Researcher: The target is a bacterial hydrogenase formation chaperone of the HypC/HybG/HupF family: MCLGIPMQVLDVDGFVARCEARGIQRDVSLFLLQDEALTPGDFVMVHVGYAIQKMSEQEARSAWELYDEMLGQLEGGSVDA

The starting nanobody, numbered sequentially, is: DVQLQESGGGLVQAGGSLRLSCAASGSTHPILIRGWWRQAPGKEREFVARINYLGRPSLADSVKGRFTISIDSAENTLALQMNRLKPEDTAVYYCFAFNTRVYWGQGTQVTVSS

The two are predicted to dock like this:
């Protein structure tokens, strides 16, 4: 299970990356992944403003599919479980 | 609030081994990543190794095959086994830990004589 939000790297400047998920962009610290070769297009798991794990595109997609499944259970115009 | 205490540094001849330890205490949050950085005189601090909460290690290319990082869960102690040491490994080694922020130890000197 994921400890954070999968985000896509848009740009890397030193130890900070501009990342995006679902139209929301954030600056994310790469301090914890400095040994990883991160480039635009890569995916990372973000926890409390830090990238904590490099993810494959497949892993990121699977995590978002799970989130979409959970959100779909809440659709219907009322509060549902 | 996390306190880190390194030990195990010292002087060793090239080709020798040392084992560094880092005890962690005082945390009110789960520690998600632990690791080691080092700083040689006149150089910037550089990454050495980390291990995440799932036990997956990652090491800098310069130490792969020679260094091993591990956690002793019974003692809540991070270890760095350093084998086949080279003079280039001479540095102050800093333990670090991350939960919601990054914490550093005070550092331990490792000196490798040629």
């Amino acid at each position: 299970m994921c400890l954070g939000i999968p985000m896509q790297v848009l740009d890397v400047d030193g130890f900070v990356a501009r990342c995006e998920a679902r139209g929301i962009q954030r600056d994310v610290s790469l301090f914890l992944l400095q040994d990883e070769a991160l480039t635009p297009g890569d995916f990372v798991m973000v926890h409390v403003g830090y990238a904590i794990q490099k993810m494959s595109e497949q892993e990121a997609r699977s995590a978002w599919e799970l989130y979409d499944e959970m959100l779909g259970q809440l659709e219907g115009g009322s509060v549902d479980a | 609030d996390v306190q880190l205490q390194e030990s195990g540094g010292g002087l060793v001849q090239a080709g020798g081994s040392l084992r560094l330890s880092c005890a962690a205490s005082g945390s009110t949050h789960p520690i998600l990543i632990r690791g080691w950085w080092r700083q040689a005189p006149g150089k910037e601090r550089e990454f050495v190794a980390r291990i995440n909460y799932l036990g997956r290690p990652s090491l800098a290319d310069s130490v792969k095959g020679r260094f091993t990082i591990s956690i002793d869960s019974a003692e809540n102690t991070l270890a760095l086994q350093m084998n086949r040491l080279k003079p280039e490994d001479t540095a102050v080694y800093y333990c670090f830990a991350f939960n919601t922020r990054v914490y550093w130890g005070q550092g331990t000197q490792v000196t490798v004589s040629s």

Modeller: Every structure here, and every gain, loss or tie in binding, is a computational estimate rather than a measurement.

Researcher: The first round is p.Leu32Thr/p.Arg50Tyr, in CDR1 and CDR2. The starting design has no reliable pose, so its contacts are unknown. Would you keep this variant or drop it?

Modeller: Drop it; predicted binding suffers. The pose remains uncertain, so I can't separate losing a hydrophobic side chain from losing a positive charge.

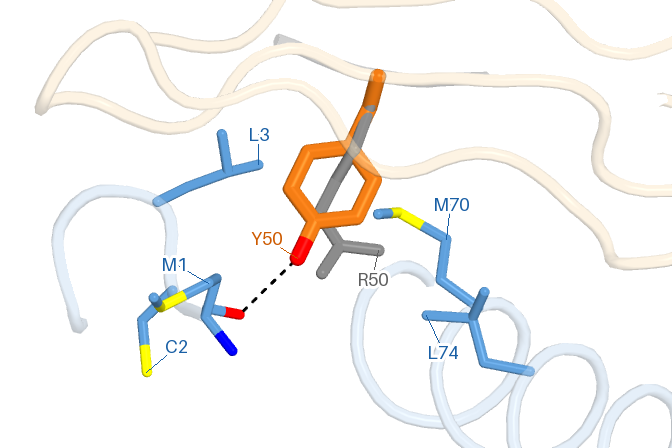
Position 50 in p.Arg50Tyr near target Met1, Cys2 and Leu3, with the old binder laid onto the new pose (old side chain gray, new orange, target blue). Here and below, any dashes link polar atoms that lie close in one sampled model; the text follows the consensus of the predictions, so the two can differ.

Researcher: Would you expect p.Ser58Gly/p.Phe98Asp, in CDR2 and CDR3, to destabilise the complex?

Modeller: Yes, it is likely destabilised. Trading an aromatic ring for a charge is drastic, but neither substitution is isolated and there is no dependable pose.

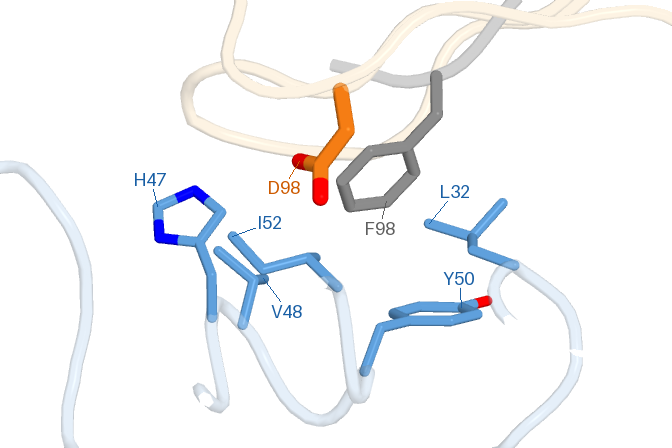
The p.Phe98Asp site with target Leu32, His47, Tyr50 and Ile52.

Researcher: I'm tempted to drop p.Ser58Ala/p.Phe96Tyr, also in CDR2 and CDR3. Would that mean missing a better binder?

Modeller: No, it is predicted to bind about the same. Moving a hydroxyl from one site to another leaves the pose unresolved.

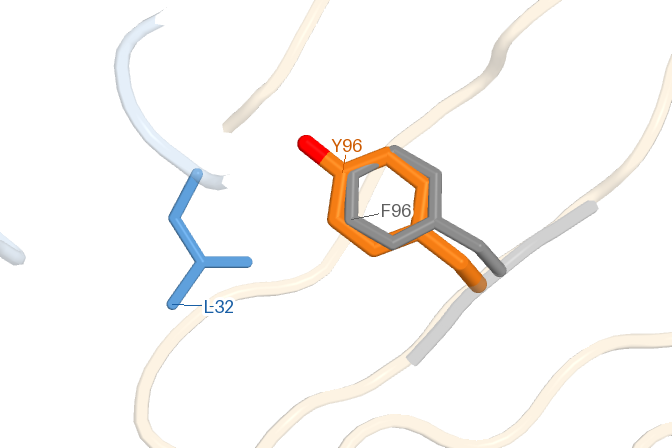
The p.Phe96Tyr site with target Leu32.

Researcher: Would you keep p.Phe98Leu/p.Thr100Tyr, both in CDR3?

Modeller: Drop it; modelled binding suffers. One ring goes and another arrives, but no trustworthy contacts explain the decline.

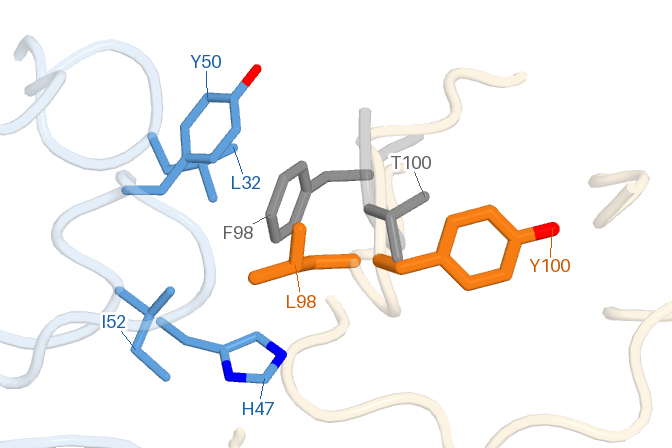
The p.Phe98Leu/p.Thr100Tyr sites with target Leu32, His47, Tyr50 and Ile52.

Researcher: Would p.Ile33Leu/p.Tyr53Phe, in CDR1 and CDR2, destabilise the complex?

Modeller: Yes, that is the prediction, although both substitutions are conservative. The pose still gives no explanation, and the starting design remains the running best.

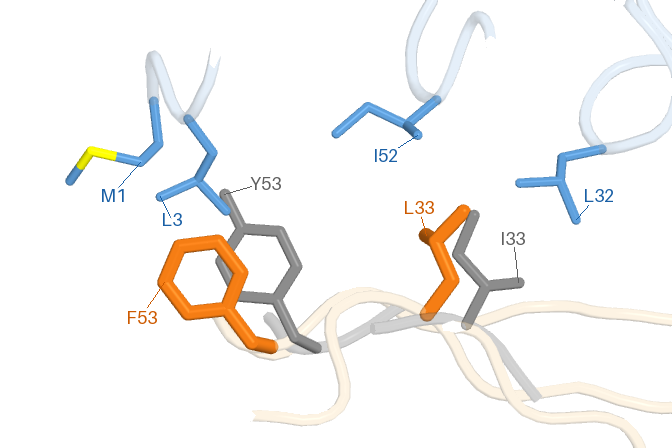
The p.Ile33Leu/p.Tyr53Phe sites with target Met1, Leu3, Leu32 and Ile52.

Researcher: Would I miss a better binder by dropping p.Ser58Tyr, a single CDR2 substitution?

Modeller: Yes, keep it; it is predicted to bind better and becomes the running best. A credible pose emerges, with Tyr58 hydrogen-bonding to target Gln53. Its longer reach may help settle the binder.

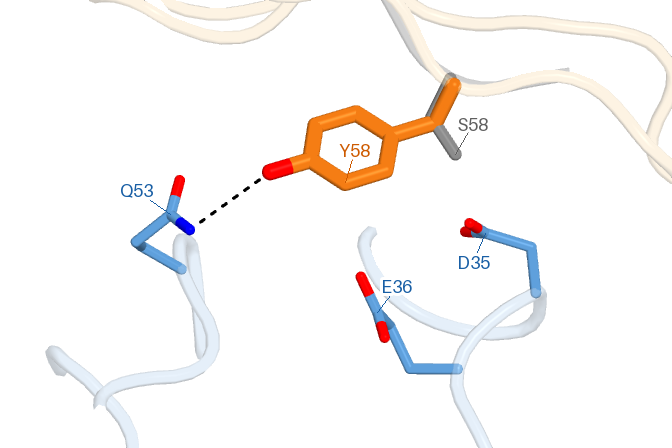
The p.Ser58Tyr site with target Asp35, Glu36 and Gln53.

Researcher: Next, p.Tyr58Gly/p.Phe96Val replaces that tyrosine and a CDR3 ring resting on target Leu32. Keep or drop?

Modeller: Keep it; predicted binding improves greatly, making this the running best. Gly58 only grazes target Asp35, and Val96 has no lasting contact. Binder Phe47 now packs against target Gln34, while binder Leu32, Trp37 and Arg50 each lose a contact. Removing bulk may let the nanobody reseat, though this round can't divide the credit.

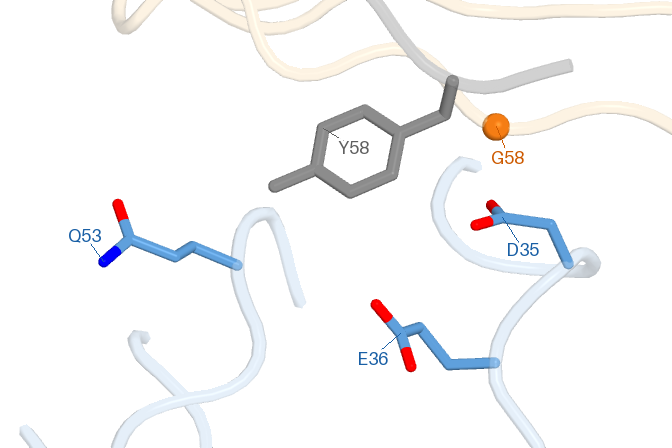
The p.Tyr58Gly site with target Asp35, Glu36 and Gln53.

Researcher: With Gly58 just brushing target Asp35, would you expect p.Gly58Ser to destabilise the complex?

Modeller: Yes, it is likely destabilised. Serine also only brushes Asp35. Binder Arg50 and Tyr53 gain contacts, so the contacts don't explain the loss. Perhaps the backbone here benefits from glycine's flexibility.

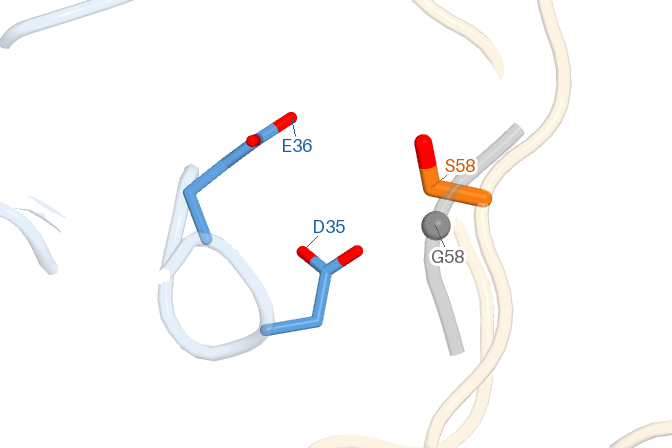
The p.Gly58Ser site with target Asp35 and Glu36.

Researcher: In CDR3, Phe98 lies against target Leu32, His47, Tyr50 and Ile52. Would dropping p.Phe98Ser mean missing a better binder?

Modeller: No, drop it; predicted binding declines sharply, and the pose becomes unreliable. A small polar side chain presumably can't cover that largely hydrophobic patch.

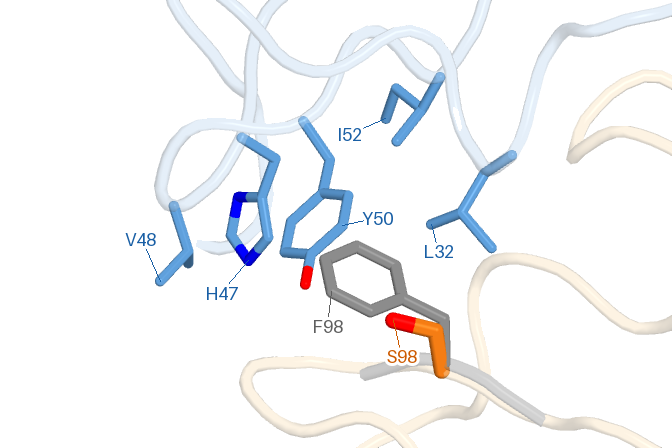
The p.Phe98Ser variant laid onto the earlier pose, with target Leu32, His47, Tyr50 and Ile52.

Researcher: Would you keep p.Gly58Tyr, which puts tyrosine back at the glycine beside target Asp35?

Modeller: Drop it; computed binding suffers. Tyr58 skims target Asp35, Glu36 and Gln53 without its earlier hydrogen bond, and new contacts from binder Arg50, Asn52 and Tyr53 don't compensate. With Val96 present, glycine is therefore favored over tyrosine.

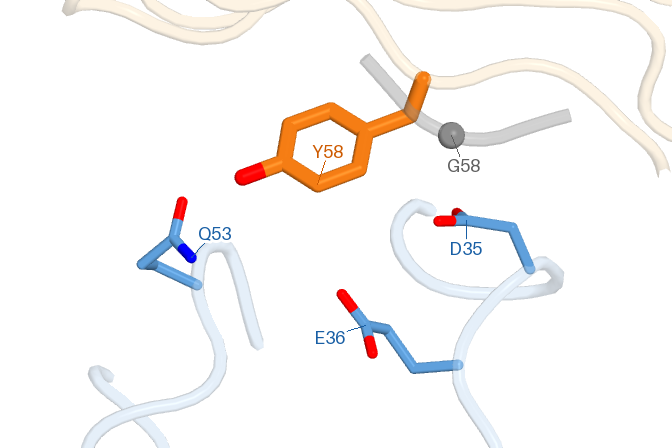
The p.Gly58Tyr site with target Asp35, Glu36 and Gln53.

Researcher: Asn52 in CDR2 lightly touches target Ile52 and Gln53. Would p.Asn52Leu destabilise the complex?

Modeller: Yes, it is likely destabilised. The leucine packs against target Leu3 and Gln53, but binder Arg50 gains other contacts while losing its salt bridge to target Glu36. The extra packing may not repay that disturbance of the polar network.

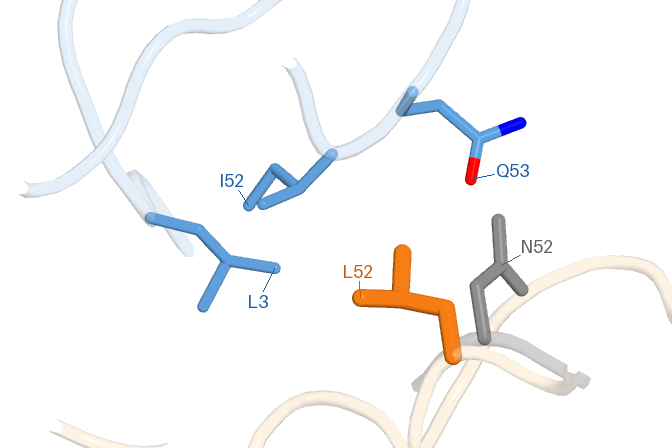
The p.Asn52Leu site with target Leu3, Ile52 and Gln53.

Researcher: Arg56 in CDR2 grazes target Gln53, Lys54 and Glu59. Would I lose a better binder by dropping p.Arg56Tyr?

Modeller: No, it is expected to bind about the same, so Arg56 stays. Tyrosine makes no persistent contact, suggesting that the arginine contributes little in this design.

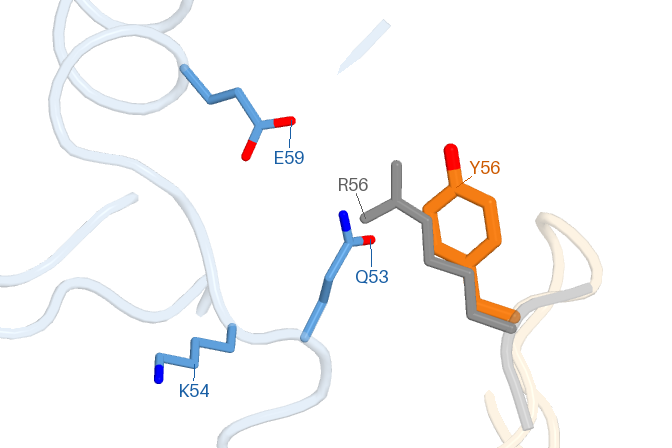
The p.Arg56Tyr site with target Gln53, Lys54 and Glu59.

Researcher: Ile33 in CDR1 packs against target Leu32 and Ile52. Keep or drop p.Ile33Val?

Modeller: Keep it; predicted binding improves, and it becomes the running best. Valine retains both partners. Binder Asn52 gains hydrogen bonds to target Gln53 and the backbone of target Ile52, which binder Tyr53 now leans on too. Shedding a methyl group may let CDR2 settle closer.

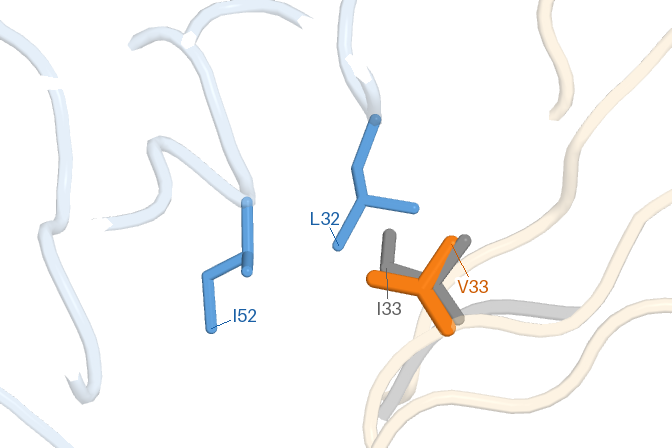
The p.Ile33Val site with target Leu32 and Ile52.

Researcher: Gly58 and Leu59 in CDR2 both skim target Asp35. Would p.Gly58Val/p.Leu59Pro destabilise the complex?

Modeller: Yes, severely, according to the prediction. Val58 grazes target Glu36 and Pro59 loses touch. Binder Arg50 shifts toward target Leu32 and Leu33, giving up its salt bridge to Asp35, while binder Asn52 and Arg56 let go of target Gln53. Both substitutions restrict the backbone, so either could be responsible.

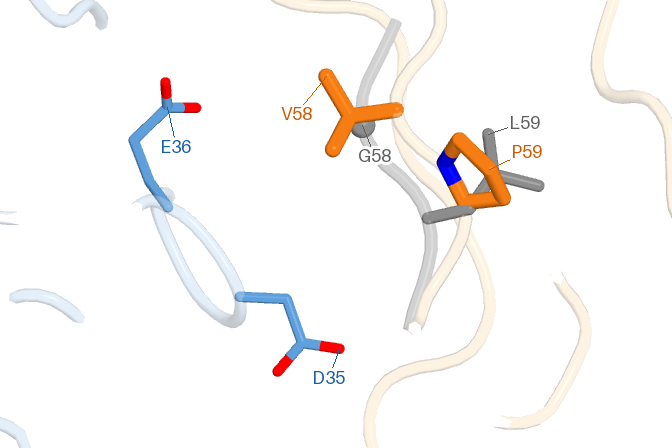
The p.Gly58Val/p.Leu59Pro sites with target Asp35 and Glu36.

Researcher: I'm tempted to drop p.Leu59Tyr, at that same leucine beside target Asp35. Would I miss a better binder?

Modeller: No, predicted binding is about the same, and Leu59 stays. Tyrosine makes the same glancing contact, so this position probably lies at the interface's edge.

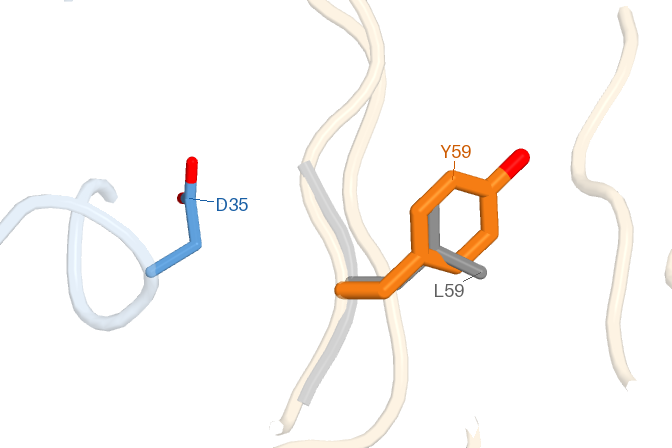
The p.Leu59Tyr site with target Asp35.

Researcher: Would you keep p.Phe98Arg, replacing the ring on target Leu32, His47, Tyr50 and Ile52?

Modeller: Drop it; modelled binding suffers badly, and no reliable pose remains. Arginine is large but charged. Taken with serine, this suggests the patch needs nonpolar surface as well as bulk.

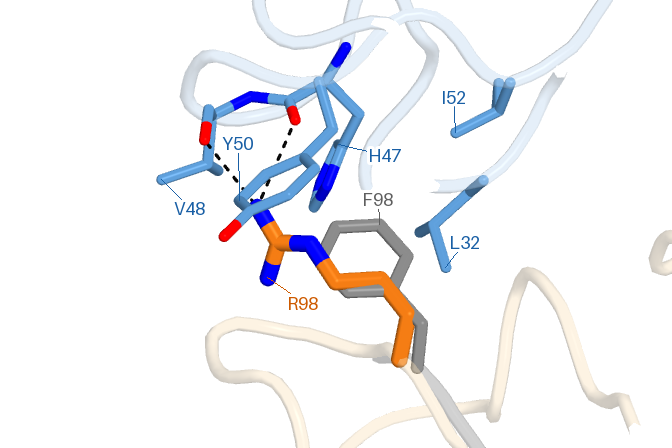
The p.Phe98Arg site with target Leu32, His47, Tyr50 and Ile52.

Researcher: Leu54 in CDR2 rests on target Gln53. Would p.Leu54Ile destabilise the complex?

Modeller: No, stability likely stays the same, and Leu54 remains. Isoleucine touches Gln53 more faintly and binder Arg56 stops packing there, so those contacts seem to matter little.

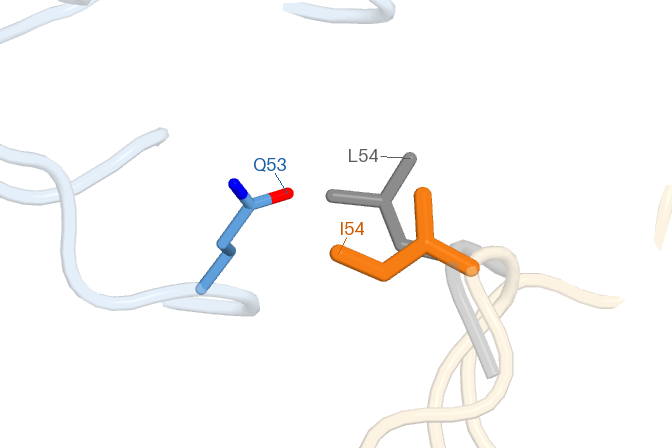
The p.Leu54Ile site with target Gln53.

Researcher: Would dropping p.Gly58Ala, at the glycine grazing target Asp35, mean missing a better binder?

Modeller: No, drop it; predicted binding falls steeply. Alanine presses against Asp35, while binder Asn52 loses its hydrogen bond to the target Ile52 backbone and binder Leu54 leaves target Gln53. Even a methyl group may displace CDR2. Size alone doesn't explain it, since serine and tyrosine cost less in the preceding running best.

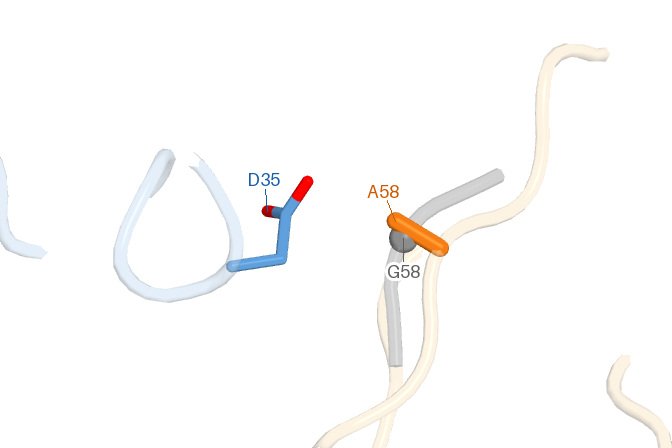
The p.Gly58Ala site with target Asp35.

Researcher: Which design is best overall?

Modeller: The one carrying p.Ile33Val/p.Ser58Gly/p.Phe96Val, which has a well-defined modelled interface and is predicted to bind far better than the start: DVQLQESGGGLVQAGGSLRLSCAASGSTHPILVRGWWRQAPGKEREFVARINYLGRPGLADSVKGRFTISIDSAENTLALQMNRLKPEDTAVYYCVAFNTRVYWGQGTQVTVSS

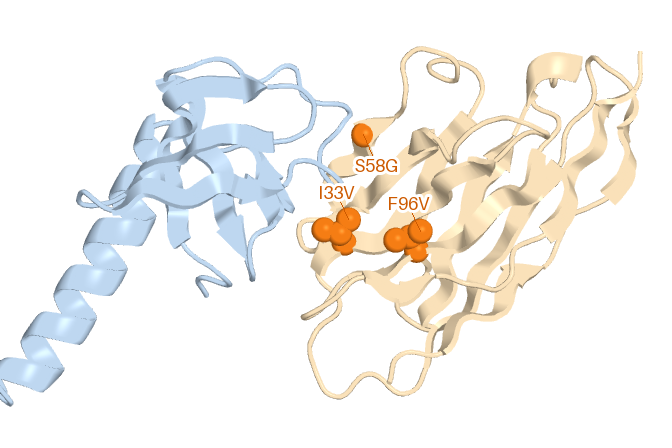
The final complex, with the target pale blue, the binder pale orange and side chains differing from the start as orange spheres.

Researcher: What does this target want from a binder?

Modeller: The predictions favor hydrophobic cover for target Leu32, His47, Tyr50 and Ile52, supplied by binder Phe98 with a compact Val33 alongside. Binder Leu32 and Tyr53 extend that cover to target Leu3. Binder Trp37, Val102 and Trp104 meet target Phe31, and Phe47 meets target Gln34 and Asp35, though these were never varied.

Beside that patch, they favor polar partners: binder Arg50 pairing with target Asp35 and Glu36, and binder Asn52 hydrogen-bonding to target Gln53 and the Ile52 backbone. With Val96 present, glycine at binder position 58 beats every alternative tried. Binder positions 54, 56 and 59 each tolerate a substitution, although Arg56 forms a salt bridge with target Glu59 in the final model.

They argue against a small polar or charged residue at binder position 98, leucine at 52 and a side chain at 58, even where the substitution adds contacts.